The target is a MarR family transcriptional regulator from Martelella.

Target sequence: MSAAAVTLFDKPAVAAPRSALTAAQREALRHVHTYRRHRNTLTGGWYLGPKFFKRATIAALVREGLVRREKNTIAGKDYRLELTMAGIMALEKLEKPDAR

Starting nanobody, numbered sequentially like the target: QVQLVESGGGLVQAGDSLRLSCAASGRTDDIMFLGWFRQAPGKERERVASILPRRNITDYADSVKGRFTISRDNAKRTLYLQMNTLKPEDTAVYYCAAIDYSNRSYWGQGTQVTVSS

A model of the two together, with the target as the first chain:
């Protein structure tokens, strides 16, 4: 079987997110999903619901393809983060116990 | 541990509809991802439509949005692909695939869909 169609699933951040992501990155990933209110700050960090995450934490999730910025055209400055398919898959693994 | 068997392929005319089925057996309660892929002659296999069962989230390739619909019947352990307004460029072998939470892939043998002009 060609590996090209499934390379999304072979990324370390998707295959083994607990080891491939830092604790802050894992928490940010969950907060993108959990909270509807996202606010980008002037330093590039984000409030995701009640909690602040540094720019570097969010940038890593974007670089790994787990999160993308969604340009929200609703009345001004409210940009959102959104989980990609890969991001949702990574989150699913973090939420489910190891199947061992 | 998961077996997938596709059916429903065939030769149809452009504009026709066709429904593919993928019957799943084995340990299906550990599946994180279900999807339809296709491979035309001389091309790489591409994802057509997918669903994440736990959250019931679907995603489609741009080339099929609005024409194809992925769905499933949990009681029958069957994944479907409803293909409407078929075009010659949809001609391919269509594969059902699953990924479990341990990141193992399972693939069916494929079913041929041929759309003539």
């Amino acid at each position: 079987m060609s590996a090209a169609a499934v390379t999304l699933f072979d990324k370390p951040a998707v295959a083994a997110p607990r080891s491939a992501l830092t604790a802050a990155q894992r928490e940010a990933l969950r907060h993108v999903h959990t909270y509807r209110r996202h606010r980008n700050t002037l330093t590039g960090g984000w409030y995701l619901g009640p909690k602040f995450f540094k720019r570097a934490t969010i940038a890593a999730l974007v670089r790994e393809g787990l999160v993308r910025r969604e340009k929200n055209t609703i009345a001004g400055k409210d940009y959102r983060l959104e989980l990609t398919m890969a991001g949702i898959m990574a989150l699913e693994k973090l939420e489910k116990p190891d199947a061992r | 541990q998961v077996q997938l068997v596709e059916s429903g392929g065939g030769l149809v005319q452009a504009g026709d509809s066709l429904r593919l089925s993928c019957a799943a057996s084995g340990r299906t309660d550990d599946i994180m991802f279900l999807g339809w892929f296709r491979q035309a002659p001389g091309k790489e296999r591409e994802r057509v439509a997918s669903i994440l069962p736990r959250r019931n989230i679907t995603d489609y390739a741009d080339s099929v949005k609005g024409r194809f619909t992925i769905s499933r019947d949990n009681a029958k352990r069957t994944l479907y692909l409803q293909m409407n307004t078929l075009k010659p460029e949809d001609t391919a072998v269509y594969y059902c695939a699953a990924i479990d939470y341990s990141n193992r892939s399972y693939w069916g043998q494929g079913t041929q869909v041929t759309v003539s002009s």

All structures and binding effects here are computed, not measured, and could be mistaken.

The first step changed the binder's Arg55 to Glu and Ile57 to Ala, both in CDR2. Scoring placed the pair below the parent sequence in predicted binding. Arg55 had formed salt bridges with the target's Glu92 and Glu95 and a hydrogen bond to its His33, while Ile57 had rested on target Ile88. The variant had no dependable pose, but an acid facing acids and a shortened hydrophobic side chain were both plausible costs.

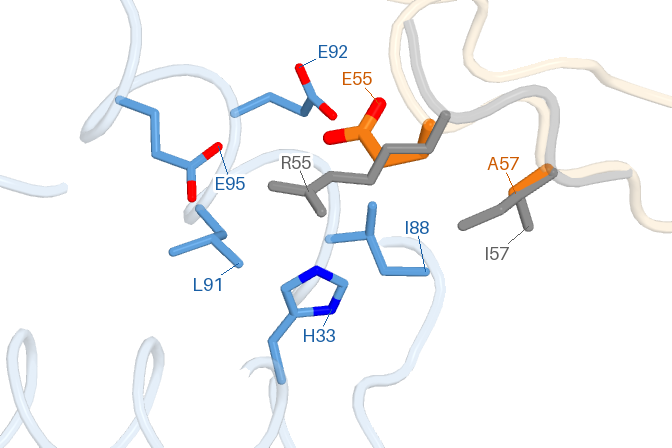
Arg55 to Glu and Ile57 to Ala, overlaid on the parent pose near target Ile88, Glu92 and Glu95, with old side chains gray, new ones orange and target residues blue. The close-ups each come from a single predicted structure, whose polar contacts are dashed; the description keeps to bonds found in a majority of the models.

Asn103 to Asp, placed in the parent's CDR3, seemed unfavorable to predicted binding. The asparagine had hydrogen-bonded to the target's Lys93 and Phe9 backbone, and touched its Ala15. Aspartate has nearly the same shape but is charged and cannot donate a hydrogen bond. It might have been expected to suit the lysine, and without a reliable model of the complex the cause stayed unclear.

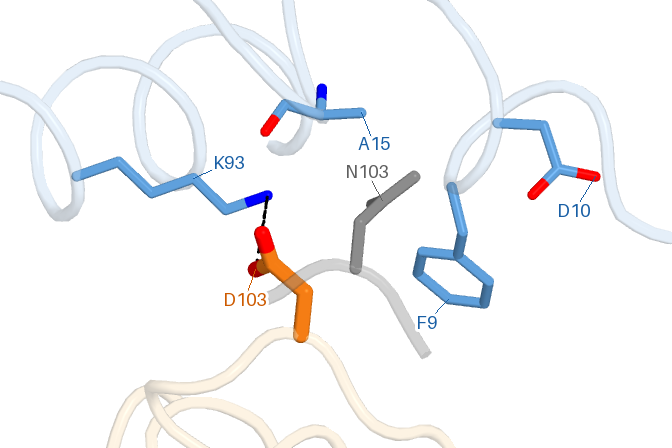
Asn103 to Asp, with target Phe9, Asp10, Ala15 and Lys93.

Carrying Leu52 to Phe in CDR2, the binder was about unchanged in predicted binding, and the parent sequence stayed. The ring kept leucine's contacts with target Met85 and Ile88 and reached Met89 too. Elsewhere, among other shifts, binder Phe33 lost that same Met89 and binder Arg54 lost its salt bridge to target Glu95. The extra bulk apparently redistributed contacts with no net gain.

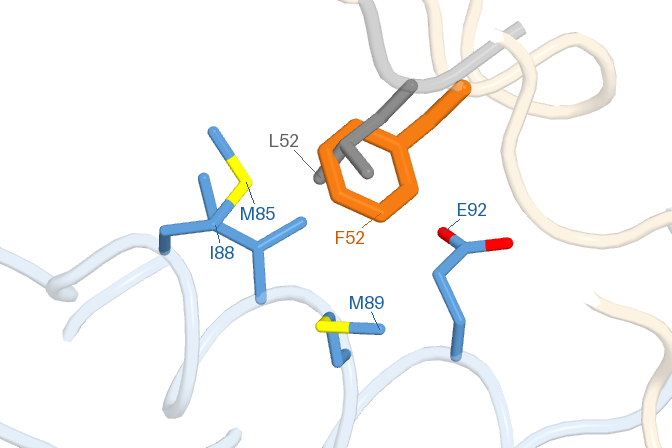
Leu52 to Phe, with target Met85, Ile88, Met89 and Glu92.

Arg55 to Gln scored below the parent sequence in predicted binding. Glutamine can still make hydrogen bonds, but it cannot replace arginine's salt bridges to the target's Glu92 and Glu95. The binder's placement became uncertain, suggesting that polarity alone was not enough here.

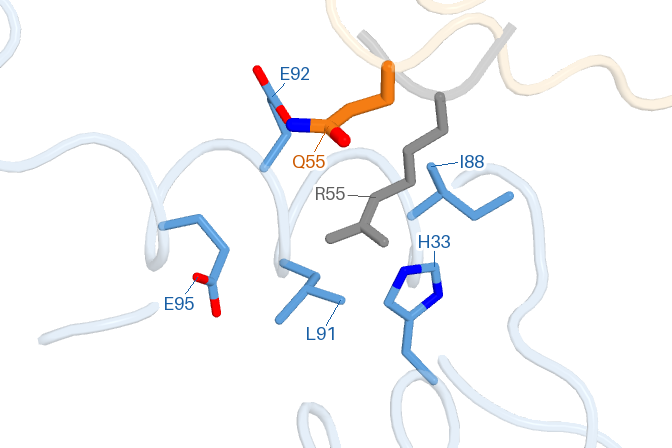
Arg55 to Gln, with target His33, Glu92 and Glu95.

Next came Arg55 to Glu on its own, which the prediction found unfavorable to binding. No convincing pose emerged, probably because a negative charge now faced the target glutamates that arginine had paired with. The charge reversal was thus enough to do harm without any change at binder position 57.

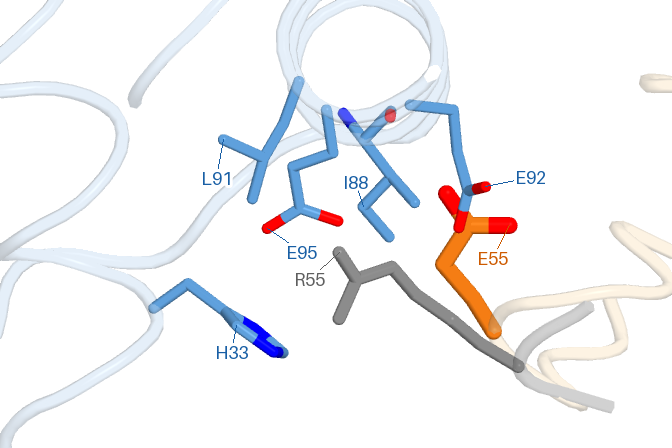
Arg55 to Glu, overlaid on the parent pose near target His33, Glu92 and Glu95.

With Ser50 to Leu and Asp59 to Arg in CDR2, the binder was impaired in modelled binding. Ser50 had only grazed the target's Met85, and Asp59 had lain against it. Both replacements were larger and may have crowded that methionine, though the complex was too uncertain to tell which mattered.

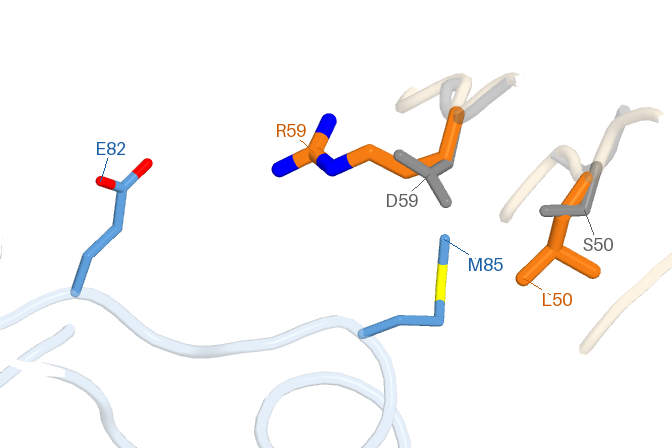
Ser50 to Leu and Asp59 to Arg, overlaid on the parent pose near target Glu82 and Met85.

The next step combined Phe33 to Val, Leu52 to Tyr and Ile99 to Trp, one in each CDR, and fell below the parent sequence in predicted binding. The original residues had covered a hydrophobic patch on the target: Phe33 met Phe9 and Met89, Leu52 met Met85 and Ile88, and Ile99 met Phe9. Shrinking one while enlarging the others may have spoiled the fit, but no trustworthy pose showed how.

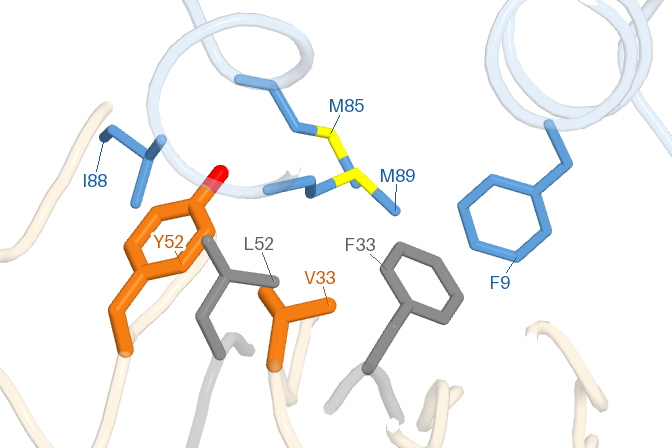
Phe33 to Val and Leu52 to Tyr, with target Phe9, Met85, Ile88 and Met89.

Asp30 to Leu, Arg55 to Lys and Tyr101 to Thr together appeared unfavorable to computed binding. Asp30, in CDR1, had just brushed target Lys96. Tyr101, in CDR3, had leaned on that lysine and hydrogen-bonded to target Glu92, a span threonine is probably too short to cover. Lysine preserved the charge at binder position 55. The variant's pose was unresolved, and no single change could be blamed.

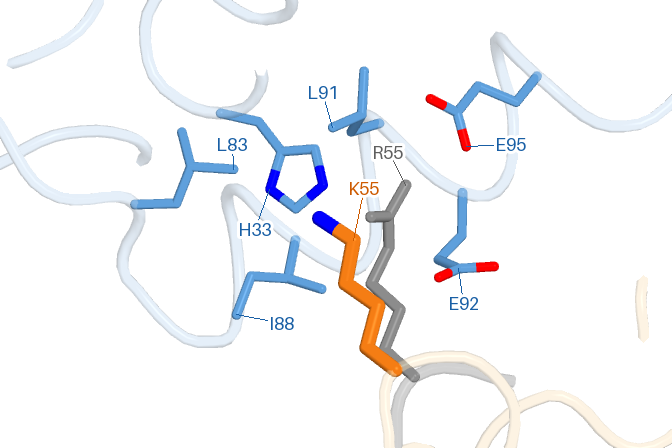
Arg55 to Lys, overlaid on the parent pose near target His33, Glu92 and Glu95.

Carrying Arg55 to Tyr, Ile99 to Leu and Tyr101 to Trp, the binder was predicted to bind less well than the parent sequence. It lost the positive charge facing target Glu92 and Glu95, along with the hydroxyl that had bonded to Glu92. Those losses looked more serious than the mild swap beside target Phe9, although no firm structure backed that reading.

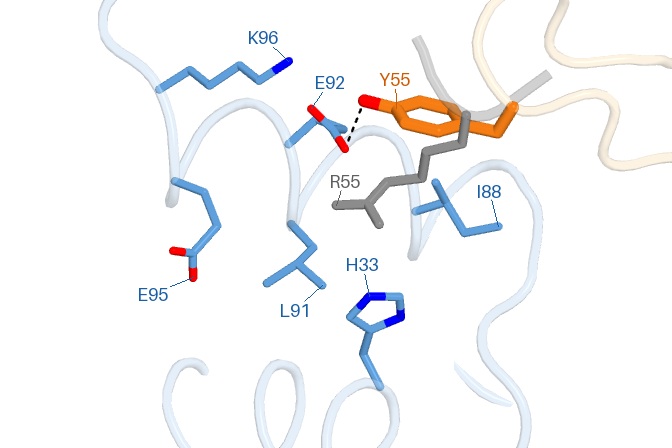
Arg55 to Tyr, with target His33, Glu92 and Glu95.

Ile99 to Leu alone scored above the parent sequence in predicted binding, and the variant became the new parent. Leucine lay against the target's Phe9 as isoleucine had. Around it, binder Phe33 gained target Leu8 and binder Ser105 gained Phe9, while binder Arg54 gave up its salt bridges to target Glu92 and Glu95. Moving the side chain's branch point outward may have let the hydrophobic surfaces settle together better.

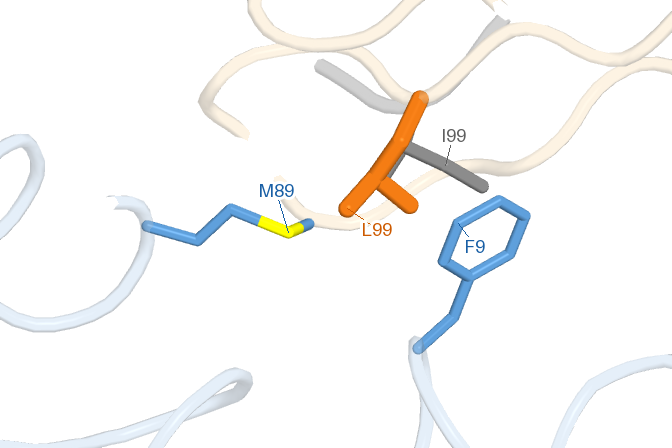
Ile99 to Leu, with target Phe9 and Met89.

Arg55 to Tyr with Tyr101 to Phe, placed in this parent, seemed strongly unfavorable to predicted binding. Both original side chains had engaged the target's Glu92, arginine through charge and tyrosine through its hydroxyl. The changes removed both features, which may explain why the binder could no longer be placed with confidence.

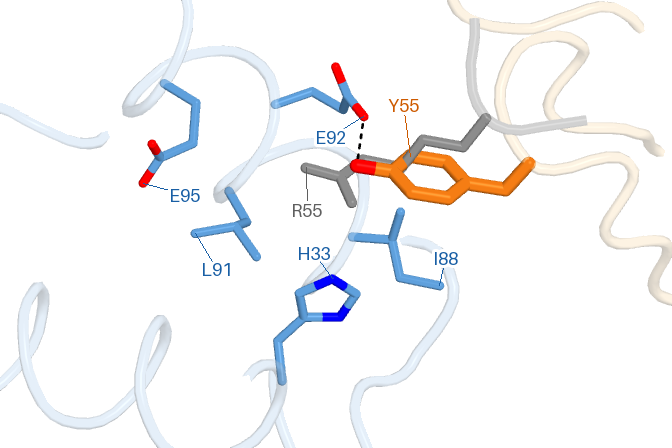
Arg55 to Tyr, with target Ile88, Leu91, Glu92 and Glu95.

With Ser50 to Glu and Leu52 to Phe, the binder was greatly impaired in modelled binding and had no settled pose. Leu52 had been touching target Met85, Ile88 and Met89, with Ser50 at the fringe of Met85. Since Phe52 had been tolerated in the earlier parent, suspicion fell on the glutamate, a larger, charged group beside a greasy surface.

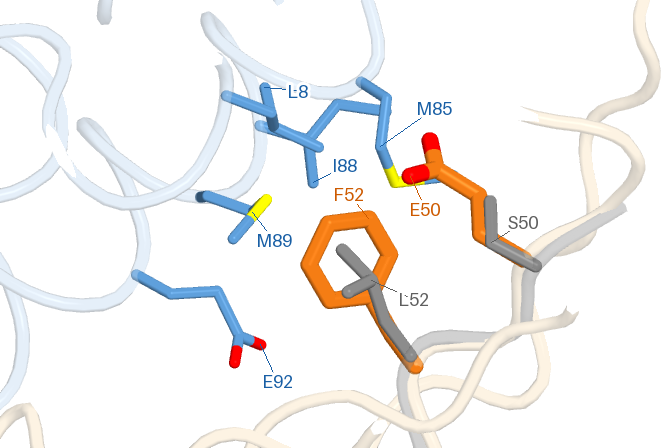
Ser50 to Glu and Leu52 to Phe, overlaid on the parent pose near target Met85, Ile88 and Met89.

Scoring put Phe33 to Leu with Asp59 to Tyr far below the parent sequence in predicted binding. The Phe33 ring had spanned target Leu8, Phe9 and Met89, and leucine offered less surface for that job. Tyrosine also added bulk where Asp59 had met target Met85. The model was too unsure of the complex to separate these effects.

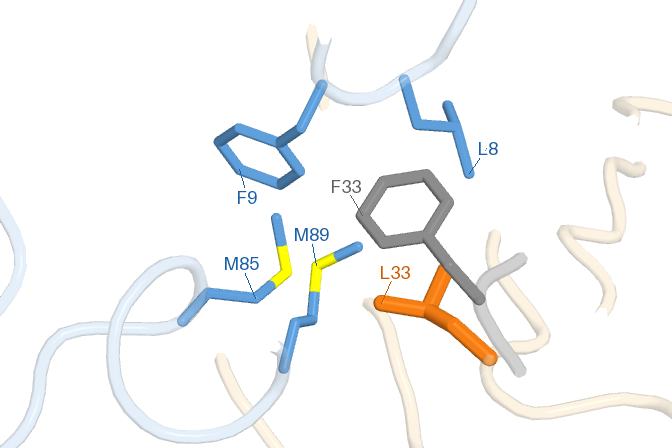
Phe33 to Leu, with target Leu8, Phe9, Met85 and Met89.

Ser50 to Lys, Leu99 back to Ile and Tyr101 to Met were, as a group, predicted to be very unfavorable to binding. They put a long, charged side chain near target Met85, undid the earlier gain at target Phe9 and removed the hydrogen bond to target Glu92. With no clear binding geometry, each remained a possible contributor.

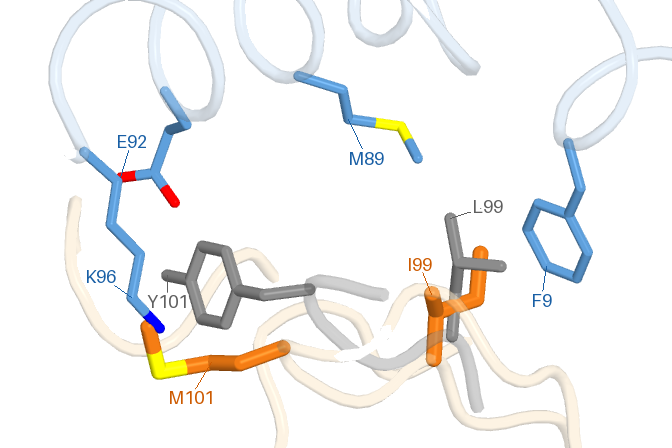
Leu99 to Ile and Tyr101 to Met, overlaid on the parent pose near target Phe9, Glu92 and Lys96.

Carrying Arg55 to Ile, Leu99 to Ile and Tyr101 to Gln, the binder was much weaker in predicted binding. Isoleucine at position 55 could not pair with target Glu92 or Glu95, and glutamine lacked the ring that had lain along target Lys96. These losses probably compounded the reversion beside target Phe9, though the pose was left in doubt.

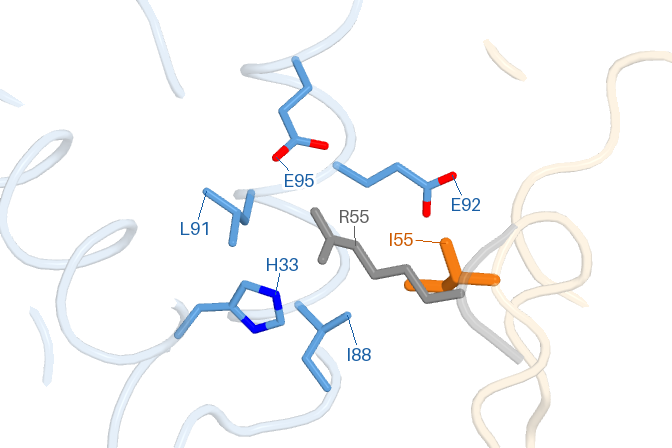
Arg55 to Ile, with target Ile88, Leu91, Glu92 and Glu95.

Asp59 to Leu with Leu99 to Gln ranked below the parent sequence in computed binding. Leu59 added target Ile88 to the existing Met85 contact, and Gln99 kept target Phe9 while gaining a hydrogen bond to target Lys93. However, binder Phe33 lost target Leu8, and binder Asn103 lost its bond to the Phe9 backbone. A polar amide may have suited that aromatic ring poorly, despite the new contacts.

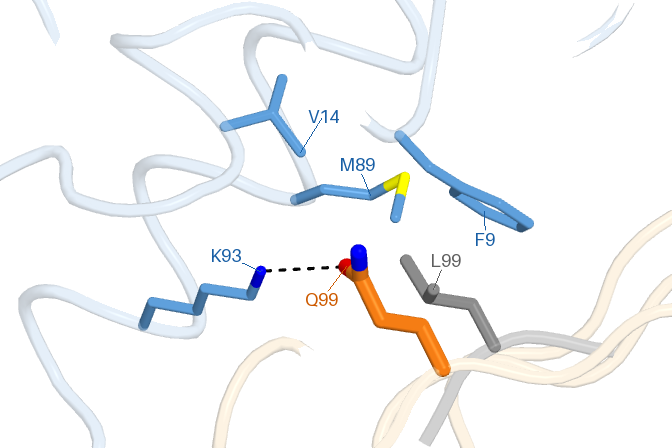
Leu99 to Gln, with target Phe9, Val14, Met89 and Lys93.

Leu52 to Asn, Thr58 to Val and Tyr101 to Asn together appeared highly unfavorable to modelled binding. Thr58, in CDR2, had made no lasting contact with the target, so the asparagines were the likelier causes. One put a polar group against target Met85, Ile88 and Met89, and the other probably fell short of target Glu92. No credible pose was available to check this.

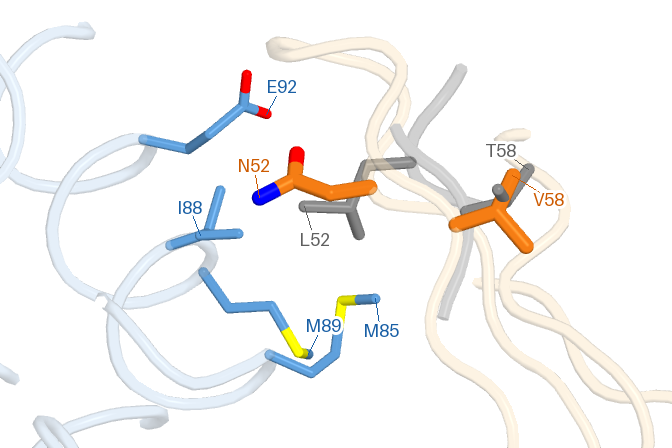
Leu52 to Asn and Thr58 to Val, overlaid on the parent pose near target Met85, Ile88 and Met89.

With Ile57 to Phe and Asn103 to Ser, the binder was improved in predicted binding, and both changes were carried forward. Phe57 covered target Met85 as well as Ile88. Ser103 kept the hydrogen bond to target Lys93 while giving up asparagine's contacts with the Phe9 backbone and Ala15, and binder Arg54 regained its salt bridge to target Glu92. Broader hydrophobic coverage was a plausible reason for the gain, but neither change was tested alone.

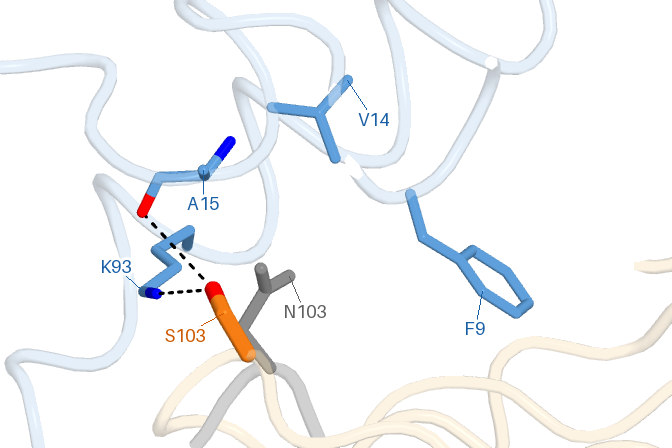
Asn103 to Ser, with target Phe9, Val14, Ala15 and Lys93.

Scoring placed Phe33 to Trp, Leu52 to Val and Arg55 to Lys above the parent sequence in predicted binding, and all three were kept. Trp33 added target Leu8 to the Phe9, Met85 and Met89 that phenylalanine had touched. The smaller Val52 held target Met85 and Ile88 and traded Met89 for Glu92, perhaps making room for the tryptophan. Lys55 dropped the hydrogen bond to target His33 but kept the salt bridges to Glu92 and Glu95, suggesting that charge was what counted. The credit belonged to the combination.

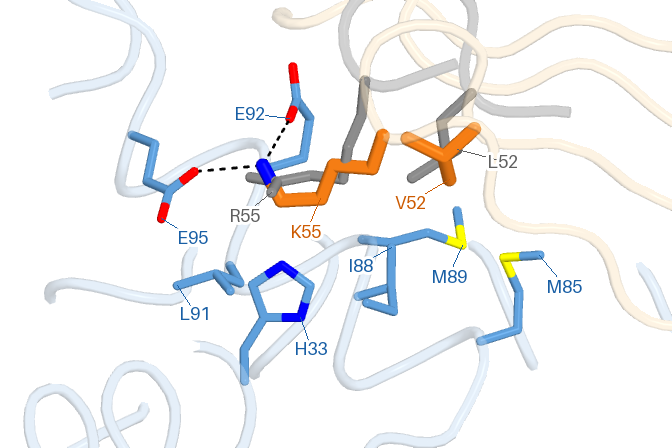
Arg55 to Lys and Leu52 to Val, with target Met85, Ile88, Glu92 and Glu95.

That variant was the best overall, with a confidently modelled interface and far better predicted binding than the start. It carried Trp33, Val52, Lys55, Phe57, Leu99 and Ser103.

Final sequence: QVQLVESGGGLVQAGDSLRLSCAASGRTDDIMWLGWFRQAPGKERERVASIVPRKNFTDYADSVKGRFTISRDNAKRTLYLQMNTLKPEDTAVYYCAALDYSSRSYWGQGTQVTVSS

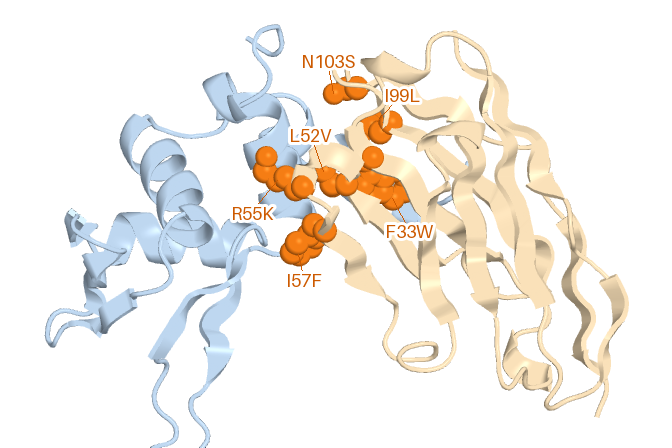
The final complex, with the target pale blue, the binder pale orange and side chains that differ from the start as orange spheres.

The predictions favor a binder that covers the target's hydrophobic patch of Leu8, Phe9, Met85, Ile88 and Met89 with well-matched nonpolar side chains. On the binder, that means a large aromatic at 33, a hydrophobic residue at 52, where valine through phenylalanine could be accommodated, and phenylalanine at 57. Leucine at 99 was the one improvement traced to a single change.

Beside that patch, the target's Glu92 and Glu95 call for a positive charge at binder position 55, either arginine or lysine, with Arg54 lending support. The models also favor Tyr101, which bonded to target Glu92 and lay against Lys96, and a small neutral polar residue at 103 to meet target Lys93.

The clearest things to avoid, by these predictions, are an acidic or neutral residue at binder position 55 and aspartate at 103. Replacing Tyr101, enlarging Ser50 or Asp59, shrinking the ring at 33, and putting polar amides at 52 or 99 also accompanied weaker predicted binding, though only ever alongside other changes.